# Nanobody design against a bacterial HPt domain-containing protein

Target sequence: MNFKESAENLGLEEDEYLELIDLFVEVGKTDLDKLQSGIDDENAEEVAKAAHSLKGASGNLGLMEFFQIAKKIEEKGRNGQLEGTAEATRALKERLKAVAEFSRSA

Starting nanobody, numbered sequentially along the chain: QVQLQESGGGLVQAGGSLRLSCKASGIDLDGHIVTWYRQAPGKERELVALIIDGGLSKTVDSVKGRFTISRDNVQNTVYLEMNNLKPEDTAVYYCNAGSVLLSVDYWGQGTQVTVSS

Co-folded model of the target and the binder:
Amino acid sequence: MNFKESAENLGLEEDEYLELIDLFVEVGKTDLDKLQSGIDDENAEEVAKAAHSLKGASGNLGLMEFFQIAKKIEEKGRNGQLEGTAEATRALKERLKAVAEFSRSA
Amino acid sequence: QVQLQESGGGLVQAGGSLRLSCKASGIDLDGHIVTWYRQAPGKERELVALIIDGGLSKTVDSVKGRFTISRDNVQNTVYLEMNNLKPEDTAVYYCNAGSVLLSVDYWGQGTQVTVSS
Repeated sequence: MNFKESAENLGLEEDEYLELIDLFVEVGKTDLDKLQSGIDDENAEEVAKAAHSLKGASGNLGLMEFFQIAKKIEEKGRNGQLEGTAEATRALKERLKAVAEFSRSA
Repeated sequence: QVQLQESGGGLVQAGGSLRLSCKASGIDLDGHIVTWYRQAPGKERELVALIIDGGLSKTVDSVKGRFTISRDNVQNTVYLEMNNLKPEDTAVYYCNAGSVLLSVDYWGQGTQVTVSS
């Protein structure tokens, strides 16, 4: 993760970009809970909606690995194919923790 | 050609309200982080509020509870609703649209907000 480069790409100071990262982590936890709930309820529409939000926010911030995983989950939700989405969601939770840890040490 | 156009600024008495608009042409704001900045005379530009995809938004502590940012994708417009305005809110307000995924960064020309005591 290169927060300095991403901030420059947005025309932001690094402190401003880190504020966006903190927001992403805070609300991302909520969106991941919604994603998990959708998987647990076998609600593909809810899975797609939660994944769409995570995909957009992560892409805006340049969190490309997070973005790609969220994009795949969204596609699966749109197609009603939830196989593998629980594993992908666990991967997103782990990456959100990594983003949060990196933000605090930066 | 991409353009961001701020509007809704003006002169208002302390305690009053204004609603700023940032309307885009040439891009869809839905694919961007939209940030309101302000710059008072002799001061550095400061972040005020932002909104990202998924409806995630943040306002800085100095305006928390008074300012609200929202997005209307049909109108391709982001709003900053400013309530209980104070003289220290006097500044030129700028709209910025950016995305690391797309490697873009666009600025509007700004709209003046003046709050009289």

The structures and binding effects below came from computational prediction and are presumably sensible estimates, but none was measured.

## Trial 1: L101V

L101V left predicted binding about where it was. The edit shortened a hydrophobic side chain in the binder's CDR3. Neither version could be placed reliably on the target, so there were no contacts to compare, and the starting design remained the parent.

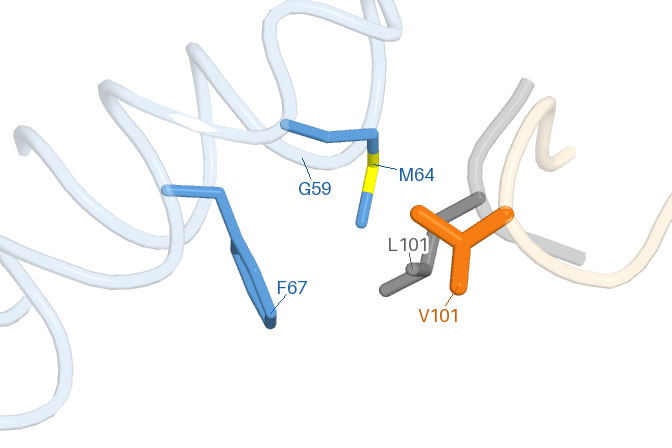
L101V near target G59, M64 and F67, with the old side chain in gray, the new one in orange and target residues in blue. Here and below, any dashes link polar atoms that lie close in one sampled model; some don't hold up in repeat predictions, and the text doesn't count them.

## Trial 2: K58R + L101D

K58R + L101D was predicted to diminish binding and was dropped. The pair kept a positive charge in CDR2 and replaced a CDR3 leucine with an acid. With the binding mode still uncertain, the loss could not be traced to either edit.

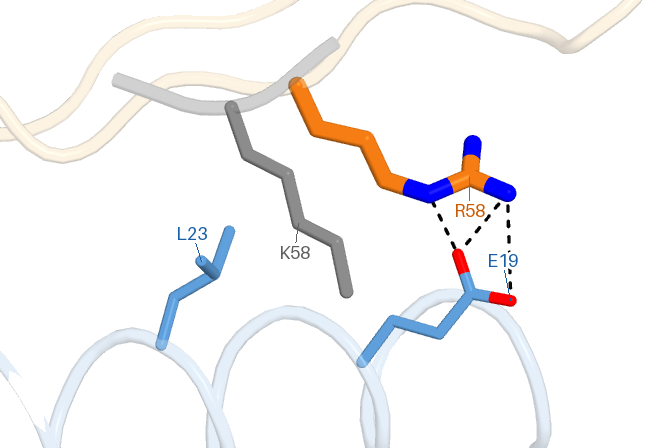
K58R with target E19 and L23.

## Trial 3: L50Q + S99E

L50Q + S99E proved inferior by the score, and the parent stayed. It made a hydrophobic CDR2 position polar and added a negative charge to CDR3. Again, no dependable pose was available to explain the result.

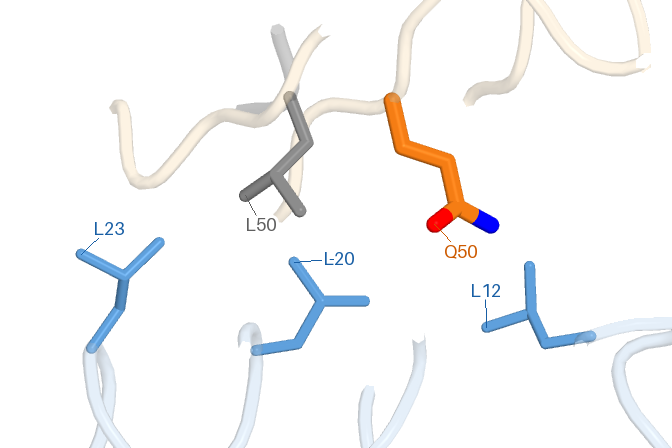
L50Q with target L12, L20 and L23.

## Trial 4: L56I

L56I was predicted to boost binding and became the parent. The binder now took up a credible pose, with its CDR2 residue I56 resting against target V27. Isoleucine is as hydrophobic as leucine but branches closer to the backbone, a shape that may have fitted this nonpolar helix surface better.

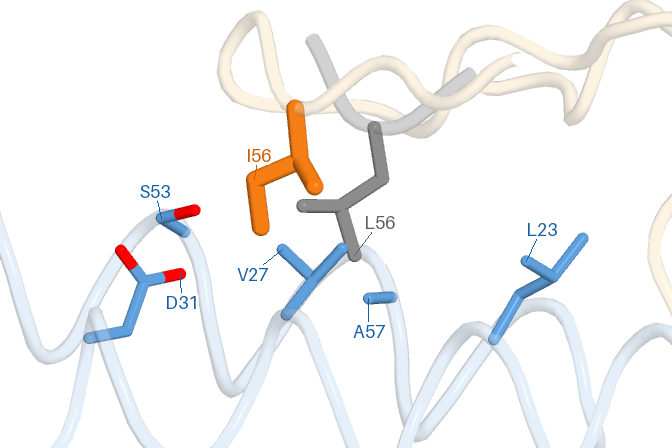
L56I with target L23, V27, D31, S53 and A57.

## Trial 5: V104L

V104L made little difference to the score and was not kept. In CDR3, valine had only grazed target N9 and L10, and leucine held no lasting contact. Elsewhere, binder D30 gained a hydrogen bond to target H52, while binder I52 and the D53 backbone engaged target N60, all without a net predicted benefit.

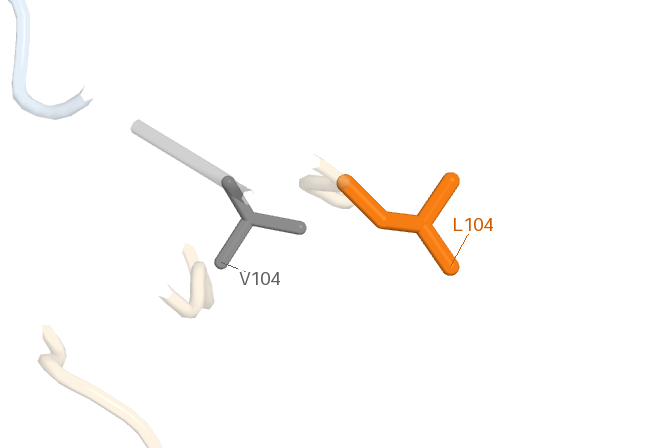
V104L, with no target residue near enough to be drawn.

## Trial 6: K58H + S99A

K58H + S99A was superior by the score, and both edits were carried forward. In CDR2, K58 had lain against target L23 and formed a salt bridge with E26. Histidine instead packed against target E16 and hydrogen-bonded to it, plausibly a good match between the ring's NH and a carboxylate. In CDR3, A99 brushed target G59 and N60 as serine had, but no longer L10.

Binder I52 lost touch with target A57, and the three contacts gained in trial 5 appeared here too. They had not helped then, so they were unlikely to be the whole explanation. Neither edit could be credited alone.

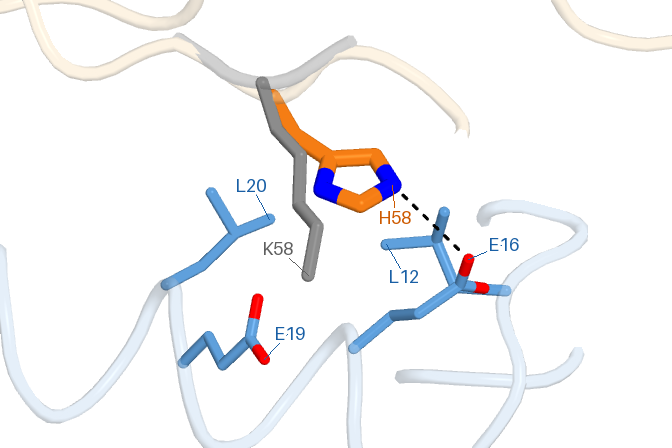
K58H with target L12, E16, E19 and L20, with the old binder superimposed on the new pose.

## Trial 7: I52D + V100I

I52D + V100I was predicted to diminish binding sharply and was discarded. In the parent, CDR2 residue I52 packed against target N60 and L61. V100 in CDR3 touched target S6, L10, N60, L61 and G62, and shared a backbone-to-backbone hydrogen bond with N60. The variant had no reliable pose. Burying an acid beside a leucine could have been costly, as could crowding the closely surrounded valine site, but the trial did not separate the two.

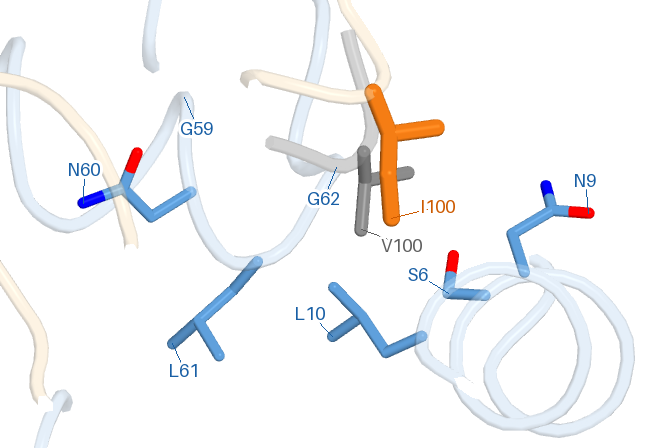
V100I with target S6, N9, L10, G59, N60, L61 and G62.

## Trial 8: L101P

With L101P, the design was superior by the score and replaced the parent. Leucine had covered target G59, G62, M64 and F67, whereas proline made no consistent contact in this model. Binder I56 picked up target L20. The local contacts did not explain the gain, though proline may have stiffened CDR3 in a useful shape.

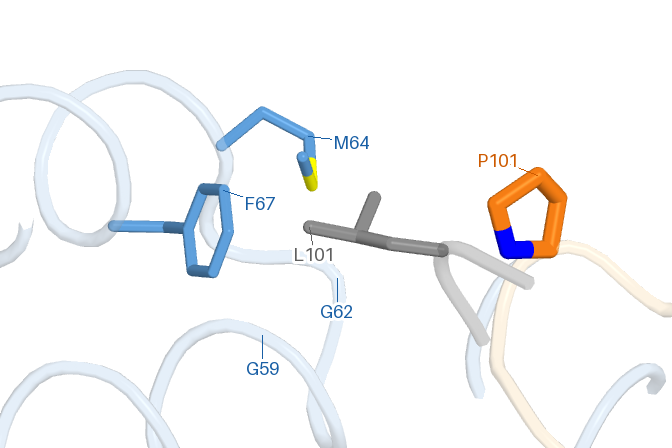
L101P with target G59, G62, M64 and F67.

## Trial 9: L50F

L50F was far inferior by the score and was rejected. In CDR2, L50 had made a leucine-to-leucine contact with target L12, and with phenylalanine the pose became uncertain. Both side chains are hydrophobic, so the larger, rigid ring probably did not fit the available space.

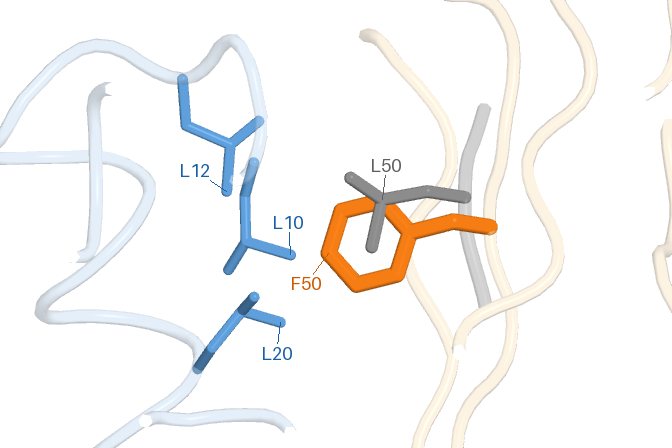
L50F with target L10, L12 and L20.

## Trial 10: I33V

I33V was predicted to boost binding, giving a new parent. This CDR1 position packed against target L10 and N60 both before and after the edit. The unchanged partners offered no clear explanation, although removing one carbon may have eased a tight fit.

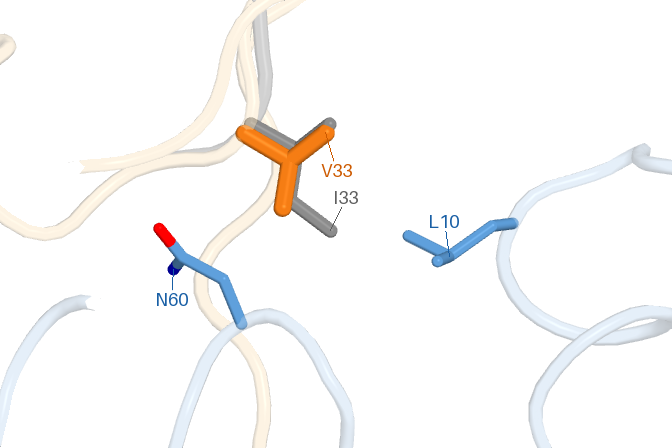
I33V with target L10 and N60.

## Trial 11: L50W + D53N

For L50W + D53N, the prediction was greatly diminished binding, and the parent was retained. Both edits lay in CDR2, where L50 had touched target L12, and D53 had sat against target G56 and A57 with its backbone hydrogen-bonded to N60. No trustworthy pose remained. Given the L50F result, the still bulkier tryptophan was the likelier cause, but the effect of neutralizing D53 was unknown.

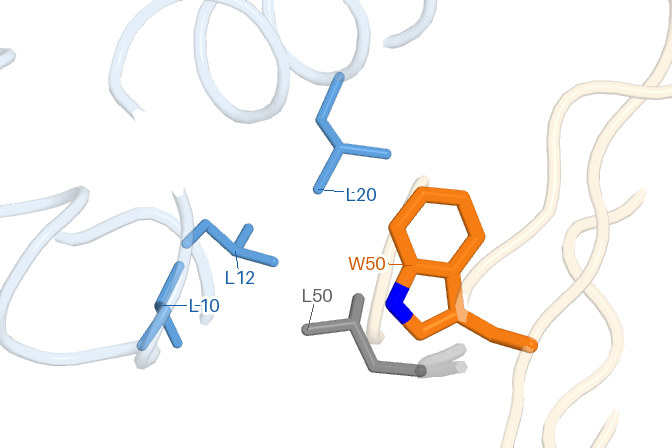
L50W with target L10, L12 and L20.

## Trial 12: I56Y + H58I

I56Y + H58I came out inferior by the score and was set aside. Tyrosine kept the isoleucine's contacts with target L23, F24 and V27, reached A57 and hydrogen-bonded to target D31. Histidine had packed against target L12, E16 and L20, while its replacement lay against E16, E19 and L20 and could not hydrogen-bond to E16.

Binder I52 regained target A57, but the binder's G31 backbone lost its hydrogen bond to target N60. The lost bonds, and a nonpolar side chain beside two acids, may have outweighed the tyrosine's added reach.

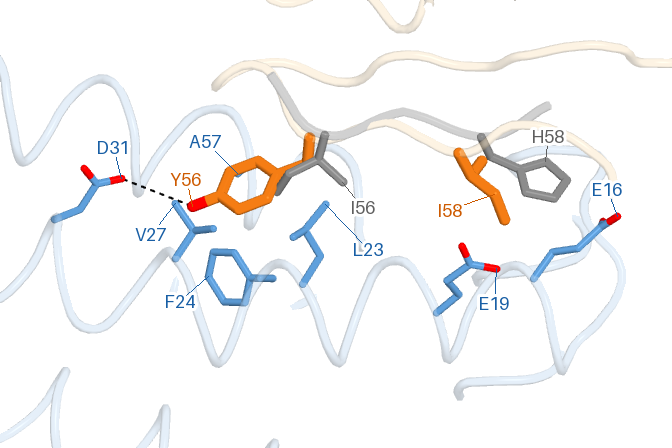
I56Y + H58I with target E16, E19, L23, F24, V27, D31 and A57.

## Trial 13: G98K + A99H

G98K + A99H was predicted to boost binding substantially, and the pair entered the parent. Neither CDR3 position had been in stable contact with the target. Afterwards, K98 just skimmed target N9 and L10, and H99 still had no regular partner.

Further along the loop, binder V100 gained packing against target N60, and P101 against target G59. The benefit may therefore have been indirect, with larger side chains and the loss of a flexible glycine settling CDR3 onto the target. The share of each edit was not resolved.

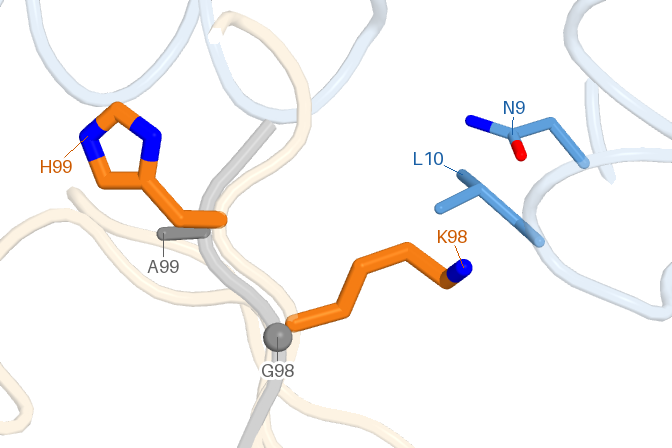
G98K + A99H with target N9 and L10.

## Trial 14: D30E

Predicted binding held steady with D30E, so the parent kept its aspartate. Both acids hydrogen-bonded from CDR1 to target H52, suggesting that this contact tolerated either length. Binder D53 also gained packing against target N60, to no evident advantage.

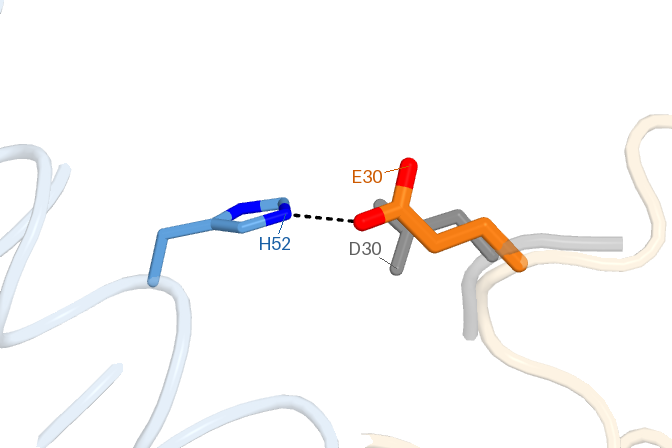
D30E with target H52.

## Trial 15: I52P

By the score, I52P was markedly inferior, and it was not adopted. Proline still touched target N60 but lost the isoleucine's contact with L61. Binder I56 also came away from target F24 and V27. A shorter reach and a constrained backbone probably disturbed how CDR2 sat on the hydrophobic surface. Together with trial 7, this suggested that the site preferred a longer nonpolar side chain.

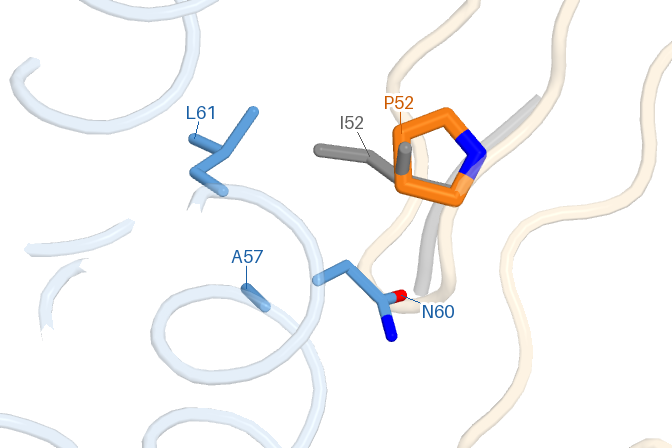
I52P with target A57, N60 and L61.

## Trial 16: G54I

G54I scored about level with the parent and was left out. The CDR2 glycine had no persistent contact, while isoleucine reached target V27, S53 and A57. However, binder I56 lost target V27, and framework residue L47 lost target L12. The new packing seemed to be traded for existing contacts.

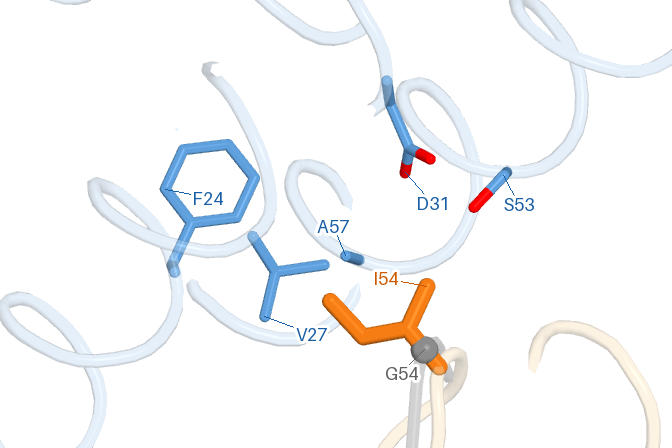
G54I with target F24, V27, D31, S53 and A57.

## Trial 17: G31D + H32Y

G31D + H32Y was predicted to diminish binding, leaving the parent in place. In CDR1, the G31 backbone had hydrogen-bonded to target N60, but aspartate made only glancing contact with target H52 and N60. Position 32 touched N60 lightly as either histidine or tyrosine. Glycine may have allowed the backbone geometry needed for the bond, though the edits were not tested apart.

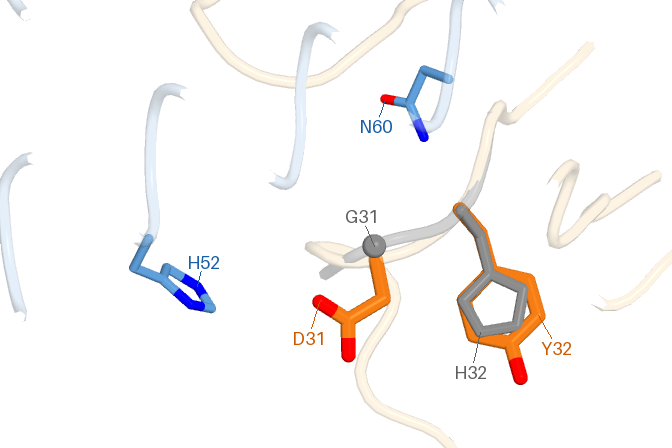
G31D + H32Y with target H52 and N60.

## Trial 18: D53L

D53L was inferior by the score and was not carried forward. Leucine kept the aspartate's contact with target G56 and added target S53, but the backbone hydrogen bond to target N60 disappeared. The bulkier side chain may have shifted CDR2 enough to break it.

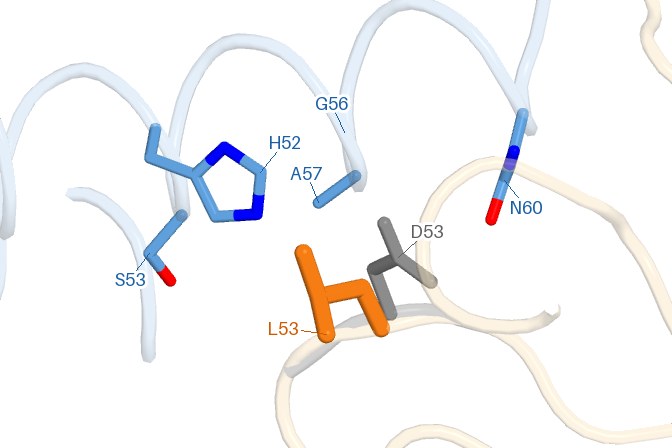
D53L with target H52, S53, G56, A57 and N60.

## The best design and what the predictions favor

The best design came from trial 13 and differed from the start by I33V + L56I + K58H + G98K + A99H + L101P. It was far superior to the start by the score and had a confidently predicted interface.

Final sequence: QVQLQESGGGLVQAGGSLRLSCKASGIDLDGHVVTWYRQAPGKERELVALIIDGGISHTVDSVKGRFTISRDNVQNTVYLEMNNLKPEDTAVYYCNAKHVPLSVDYWGQGTQVTVSS

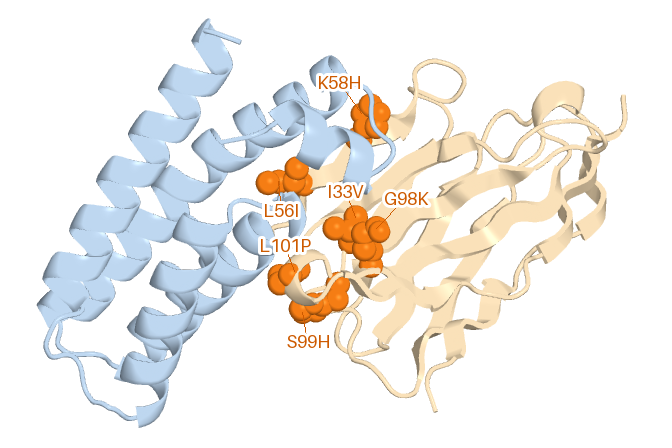
The whole final complex, with the target in pale blue, the binder in pale orange and the side chains changed from the start as orange spheres.

The predictions favored a binder gathered around target N60. The backbones of binder G31 and D53 hydrogen-bonded to it, while V33, I52 and V100 packed against it. Every variant that lost either bond fared worse.

The target's hydrophobic surfaces were best served by modest aliphatic side chains: binder V33 on L10, L47 and L50 on L12, I52 on L61, and I56 on L23, F24 and V27. In the final model, binder P101 also lay against target G59, M64 and F67. Polar partners suited two other sites, with a binder acid at position 30 for target H52 and histidine at 58 for target E16. In CDR3, K98 and H99 were favored as a pair despite little direct contact.

The predictions argued most strongly against an aromatic ring at binder position 50 and proline at 52. Leucine at 53 was also disfavored, as were, on paired evidence only, an acid at 52 and replacement of G31. Extra contacts brought no predicted gain when they came at the expense of established ones.